Scientist: The target is a cyanobacterial protein containing a peptidase A2 domain. Where does our nanobody sit on it?

Colleague: On a site built around a short loop and its neighbouring strands, flanked by helices. All structures and outcomes here are computed, with no affinity measured.

Scientist: Here is the target: MGEVRVTVKLINATDEKLINRGLLNPNLLRVYETQALVDTGATHAVIPMNIVQLLGLKISGQQIAEFADSRQEVVGLTSSVIIQIEGLDTIQTALVTGSEVLIGQTVLEDLNLLVDCRGERLTLNSKTS

And the starting nanobody: DVQLQESGGGLVQAGGSLRLSCAASGSTSSIRAMGWWRQAPGKEREFVARINIRYLTDLADSVKGRFTISIDSAENTLALQMNRLKPEDTAVYYCFAQLKRVYWGQGTQVTVSS

Backbone model:
Amino acid sequence: MGEVRVTVKLINATDEKLINRGLLNPNLLRVYETQALVDTGATHAVIPMNIVQLLGLKISGQQIAEFADSRQEVVGLTSSVIIQIEGLDTIQTALVTGSEVLIGQTVLEDLNLLVDCRGERLTLNSKTS
Amino acid sequence: DVQLQESGGGLVQAGGSLRLSCAASGSTSSIRAMGWWRQAPGKEREFVARINIRYLTDLADSVKGRFTISIDSAENTLALQMNRLKPEDTAVYYCFAQLKRVYWGQGTQVTVSS
């Protein structure tokens, strides 16, 4: 069974809010597009520190993260980030760690996405809300 | 709650143009973005285009340069201008509105003949 990866657009949620209120020029919206690994064993999304910095996200909290090798560390939580997949989005906080973006269960549930492991892709649940 | 009504679908020859419309009603002040997905027969739905309320746009690579998305915020009407249509653009086109959750329209059929 191969890895499932999806193109995601990460957007600074504070920037979008200010733009929608007419308080920030839309050209200043901080956005980062990348391939994210889908990890159904993870609850929260994960964003590496370099991408957090590029997006101008703040570290607004902390959480203990447990990794696959049973290692634990205290990691930061981002300020609100919009995670957009195929034009649909959800507003999340993300764990700040690792070297690549991970999509966990909170994103999949909010967007009503199913993991197709054989096809190595995400599909929209046919019973959309 | 938001209700979406699509219109403008139909039959067109390859190379032709169509303009789809989607009128939004209800709690429209909460809309953050609107857009289009499409579903060809026997295929999964796929993203086509999205526009944020302040006219920021995203287009799928397959339609870039051919489709233009716009919104008339005074009338809460979304439009998709489709130019240089190809047979592979044949699909039911669904309007969506992004609030806290996503609302969908009923769909409008676009058929592109060769």

Numbering runs sequentially along each chain, with no antibody scheme. Round one is the binder mutation Lys100→Asp in CDR3, where the lysine has no lasting contact with the target. What happens?

Colleague: It ranks better and becomes the incumbent, our best design so far. The aspartate finds no consistent partner either, so the contacts leave the gain unexplained.

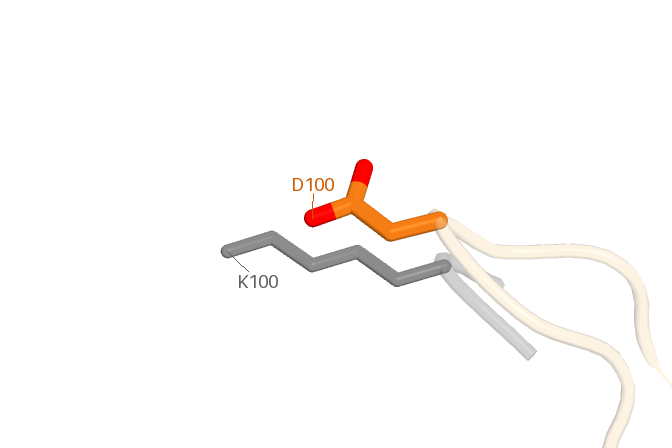
Lys100→Asp, with the old side chain gray and the new one orange; target residues, blue in these close-ups, are too distant to appear here. Only one of the repeated predictions is pictured each time, with dashes for its possible hydrogen bonds; some don't hold up in repeat predictions, and the text doesn't count them.

Scientist: Next is Gln98→Asn in CDR3. The glutamine rests against the target's Asp89 and hydrogen-bonds to it, backbone included.

Colleague: This is predicted to strengthen binding, so it stays. Asparagine hydrogen-bonds to the backbones of the target's Gly87 and Asp89 and nestles against Leu88 and Asp89. The pose shifts: the binder's Arg32 gains contact with the target's Ile91, while its Arg50 leaves the target's Gln84. The shorter amide probably fits the loop more closely.

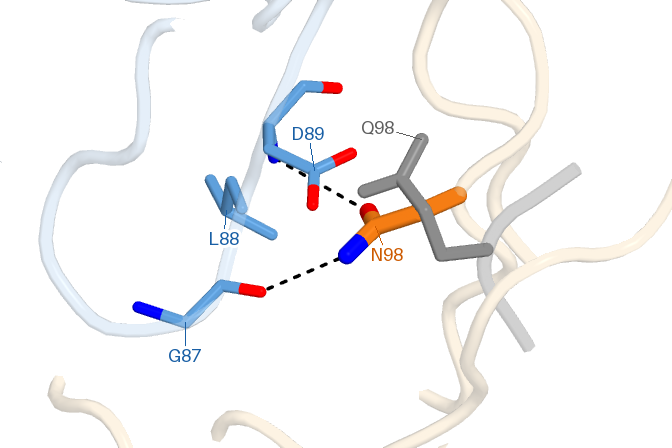
Gln98→Asn beside the target's Gly87, Leu88 and Asp89.

Scientist: What about Arg54→Pro in CDR2? The arginine lies against the target's Ile19 and hydrogen-bonds to Asn20.

Colleague: It ranks far worse than the incumbent. Proline touches Asn20 but loses the hydrogen bond and the Ile19 contact, and nearby contacts rearrange. It lacks arginine's reach, and its ring may also constrain the loop.

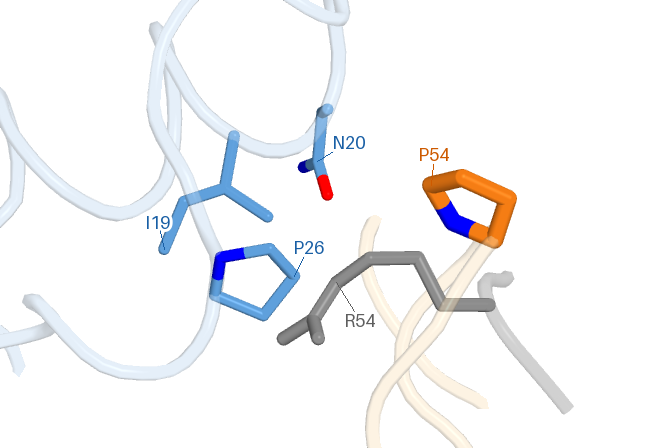
Arg54→Pro near the target's Ile19, Asn20 and Pro26.

Scientist: And Asn98→Thr? That asparagine bonds to the target's backbone at Gly87 and Asp89, and touches Leu88.

Colleague: Predicted binding weakens sharply, so asparagine remains. Threonine merely leans on Asp89, without either hydrogen bond. Its short, branched side chain apparently cannot place a polar group where the amide does.

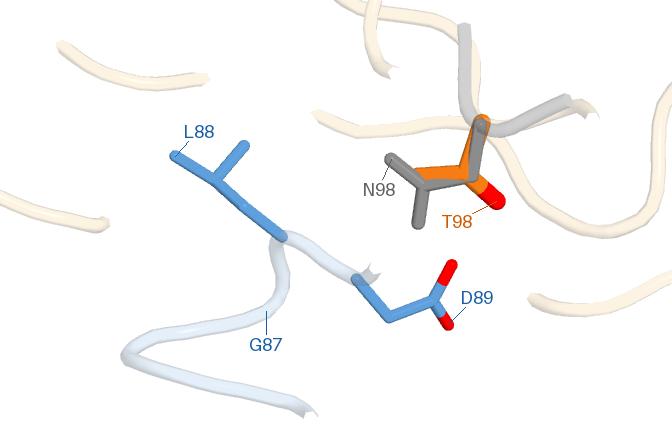
Asn98→Thr beside the target's Gly87, Leu88 and Asp89.

Scientist: Then Val102→Ala in CDR3. Valine contacts the target's Leu88 and Leu111, and shares a backbone hydrogen bond with Asp110.

Colleague: That ranks better and gives us a new incumbent. Alanine keeps the backbone bond and the Leu111 contact but gives up Leu88. The binder's neighbouring Arg101 gains a hydrogen bond to the backbone of the target's Glu109, so a smaller side chain may let this stretch settle closer.

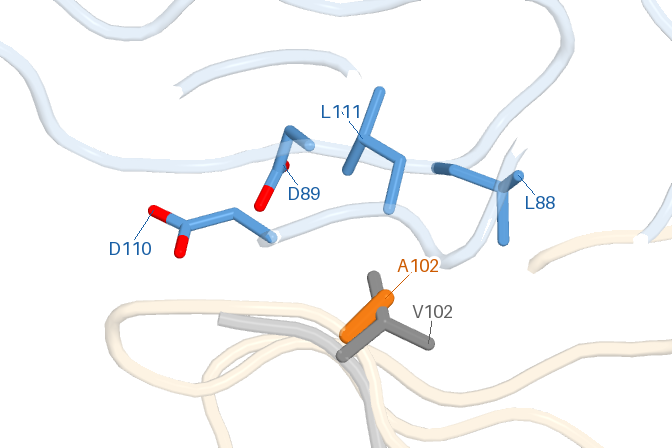
Val102→Ala among the target's Leu88, Asp89, Asp110 and Leu111.

Scientist: How does Arg54→Pro fare on this incumbent? The arginine now lies along the target's Ile19 and hydrogen-bonds to its backbone.

Colleague: Far worse again. Proline holds no stable contact, and the binder's Ile53 loses touch with the target's Asn20. CDR2 seems to need arginine to hold this helix.

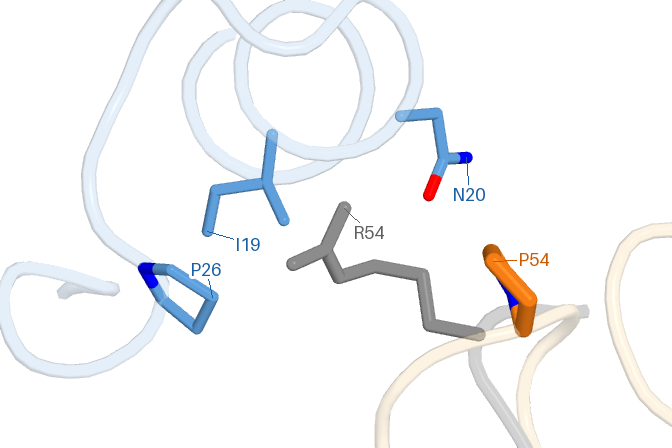
Arg54→Pro near the target's Ile19, Asn20 and Pro26.

Scientist: In CDR1 we have Ser30→Ala, at a serine with no regular target partner.

Colleague: The ranking is essentially unchanged, and the incumbent stands. Alanine has no partner either, so the hydroxyl probably contributes little.

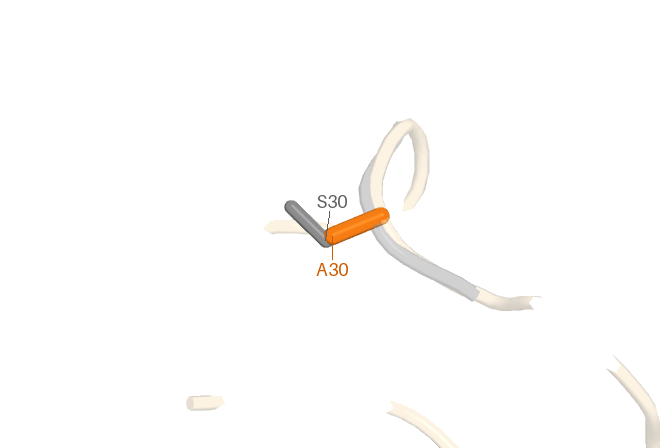
Ser30→Ala, with no target residue close enough to draw.

Scientist: What of Tyr55→Gly in CDR2? The tyrosine makes no sustained contact with the target.

Colleague: It ranks about the same and is not adopted. Glycine also stays clear of the target, suggesting the ring does little for this interface.

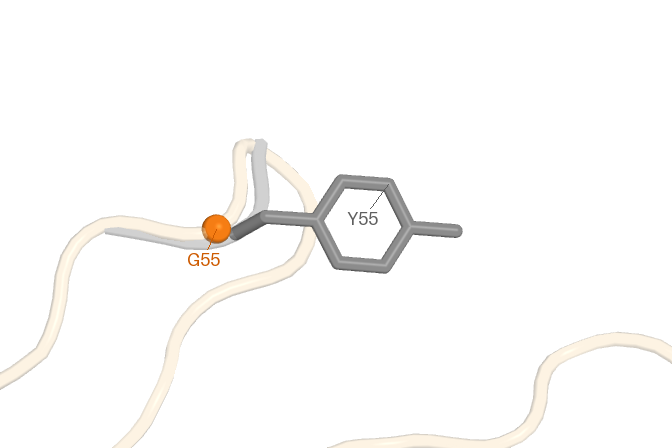
Tyr55→Gly, with no target residue near enough to show.

Scientist: Now Asp58→Glu in CDR2. In the incumbent, this aspartate has no dependable target contact.

Colleague: Predicted binding is about level, so aspartate stays. The longer glutamate does form a salt bridge with the target's Lys9. An ion pair at the rim may barely repay the cost of displacing water.

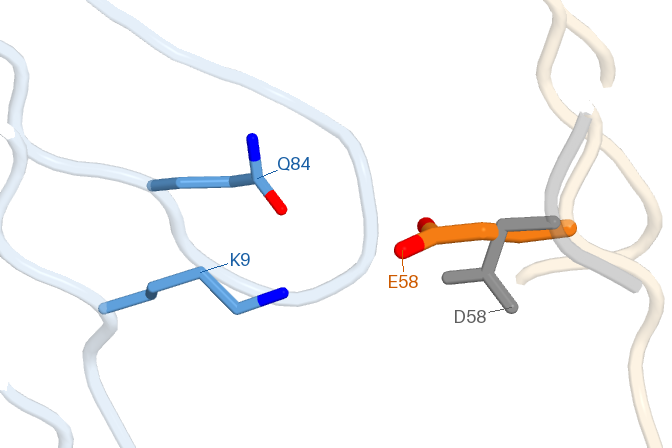
Asp58→Glu near the target's Lys9 and Gln84.

Scientist: And Arg32→Asn in CDR1? The arginine forms salt bridges with the target's Glu16 and Asp89, and rests on Ile91.

Colleague: A large drop in the ranking rules it out. Asparagine only grazes the target's Asn20. Being short and neutral, it cannot span the two acidic residues, which likely explains the loss.

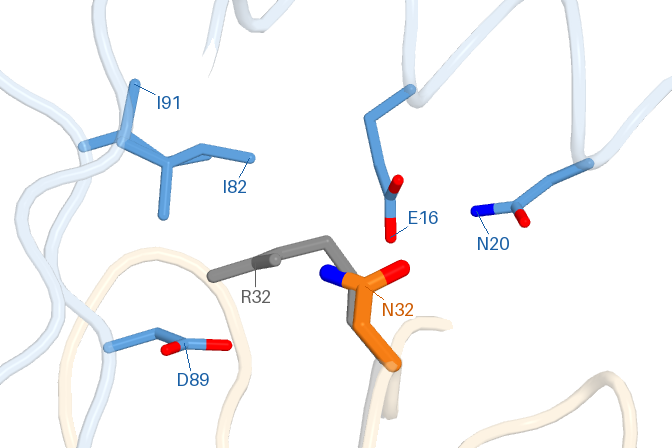
Arg32→Asn with the target's Glu16, Asn20, Ile82, Asp89 and Ile91.

Scientist: The next round is Thr57→Ile in CDR2, where threonine does not reliably touch the target.

Colleague: There is no real difference, and we keep the incumbent. Isoleucine makes no lasting contact either, so its extra hydrophobic surface presumably goes unused.

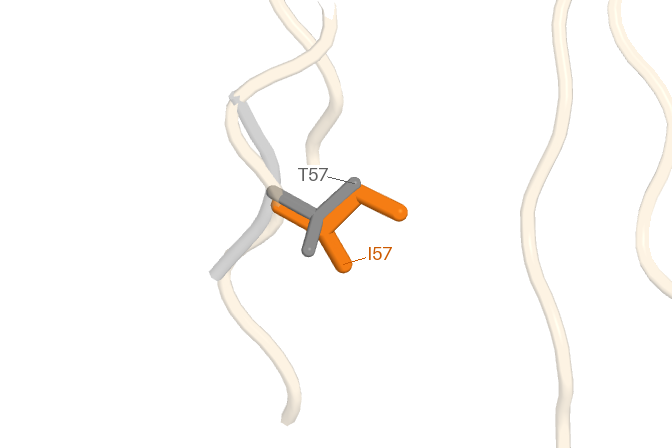
Thr57→Ile, with no target residue within drawing range.

Scientist: What about Arg50→Val in CDR2? This arginine lies against the target's Gly87, hydrogen-bonds to its backbone and forms a salt bridge with Asp89.

Colleague: It ranks far worse and is dropped. The prediction cannot place the binder with confidence, so there are no new contacts to trust. Valine's side chain offers neither charge nor a hydrogen-bond donor, a plausible cause.

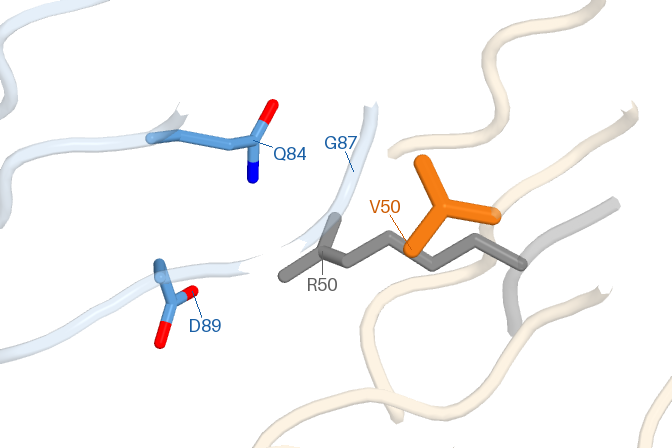
Arg50→Val with the target's Gln84, Gly87 and Asp89.

Scientist: Then Asp100→Tyr. In the incumbent, the aspartate's backbone hydrogen-bonds to the target's Thr90 and to the backbone of Ile91.

Colleague: The two designs rank about equally, so aspartate is retained. Tyrosine preserves both bonds. They come from the main chain, which may be why such different side chains serve.

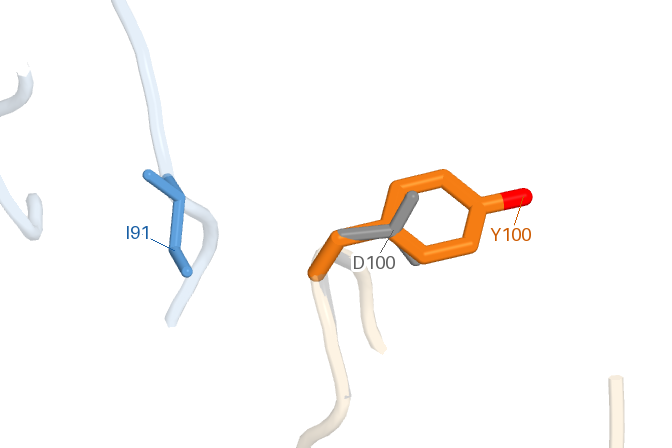
Asp100→Tyr beside the target's Ile91.

Scientist: How about Phe96→Ala in CDR3? The ring sits against the target's Gly87 and Leu88.

Colleague: That is predicted to weaken binding greatly, and phenylalanine stays. No reliable pose emerges. Replacing the ring with a methyl group probably leaves a hollow over the target's loop.

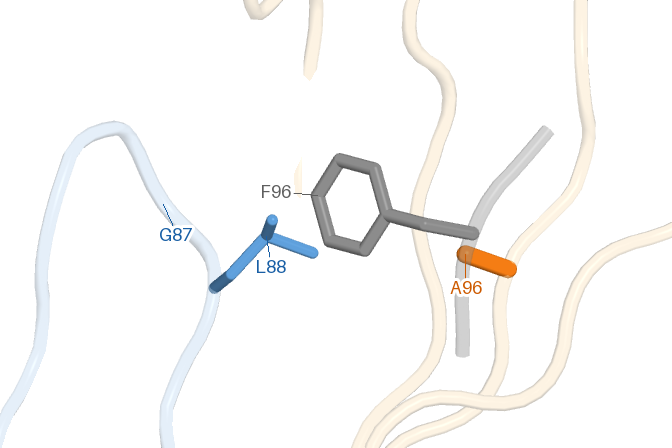
Phe96→Ala beside the target's Gly87 and Leu88.

Scientist: And Phe96→Ser, replacing the same ring on Gly87 and Leu88?

Colleague: It too falls far below the incumbent, with the binder's placement uncertain. Both small replacements, polar and nonpolar, lose heavily, which points to a need for hydrophobic bulk.

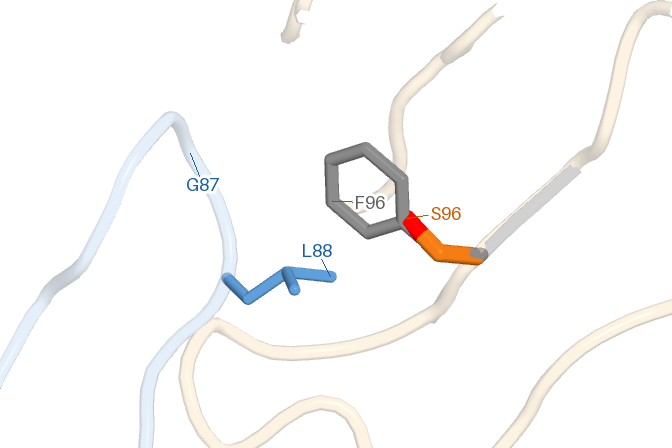
Phe96→Ser, with the variant laid onto the earlier design's pose, beside the target's Gly87 and Leu88.

Scientist: What does Arg50→Ser do, given that arginine's hold on the target's Gly87 and Asp89?

Colleague: It ranks worse, so we keep arginine. The binder adopts a different pose, with serine hydrogen-bonding to the backbone of the target's Asn20. That contact belongs to another arrangement and apparently does not make up for the lost ones.

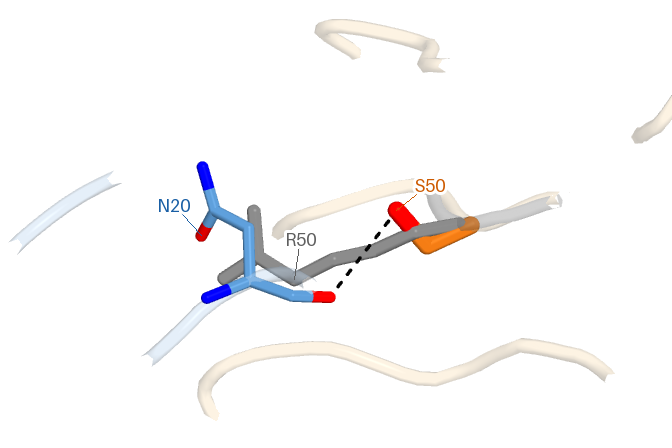
Arg50→Ser near the target's Asn20, with the old binder laid onto the new pose.

Scientist: And Arg50→Gln, again starting from the Gly87 contacts and the Asp89 salt bridge?

Colleague: The result is a far lower ranking. Glutamine keeps the hydrogen bond to Gly87's backbone but loses the salt bridge and the snug contact with Gly87. Every replacement here is neutral and shorter, so arginine's charge and reach both seem likely to matter.

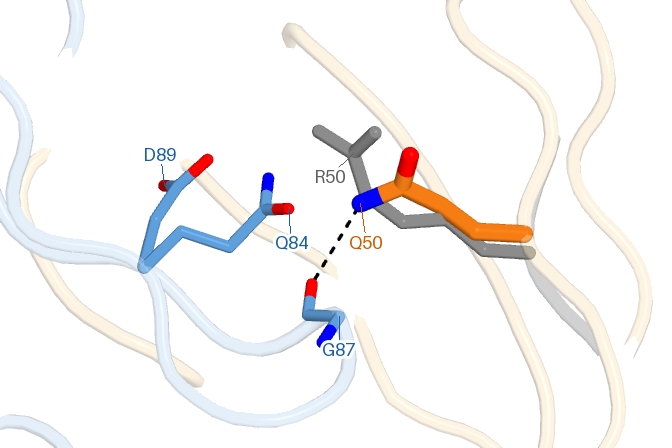
Arg50→Gln with the target's Gln84, Gly87 and Asp89.

Scientist: Which design comes out best overall?

Colleague: The one carrying Lys100→Asp, Gln98→Asn and Val102→Ala. It ranks far better than the start, and its interface is predicted with confidence. Its sequence is: DVQLQESGGGLVQAGGSLRLSCAASGSTSSIRAMGWWRQAPGKEREFVARINIRYLTDLADSVKGRFTISIDSAENTLALQMNRLKPEDTAVYYCFANLDRAYWGQGTQVTVSS

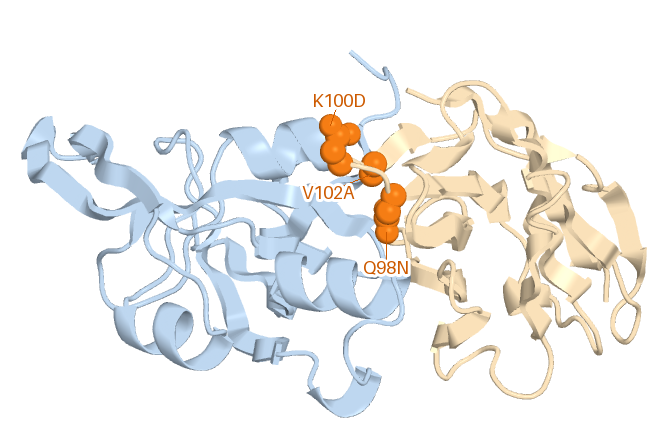
The whole final complex, with the target pale blue, the binder pale orange and the side chains that differ from the start as orange spheres.

Scientist: So what does this target want from a binder?

Colleague: The predictions favor a close hold on the target's stretch from Glu86 to Asp89. On the binder, that means arginines at 32 and 50 to pair with Asp89, a bulky hydrophobic ring at 96 over Gly87 and Leu88, and asparagine's short amide at 98 to bond with the target's backbone. The binder's framework residues Trp37, Phe47 and Trp104 also cover this stretch, though no round tests them.

Further out, the predictions favor the binder's Arg54 against the target's Ile19, and a small alanine at binder position 102. Position 100 works through its backbone, accepting aspartate or tyrosine, while the mutations at 30, 55, 57 and 58 make little difference. Avoid neutral replacements at 32 and 50, proline at 54, small side chains at 96 and threonine at 98.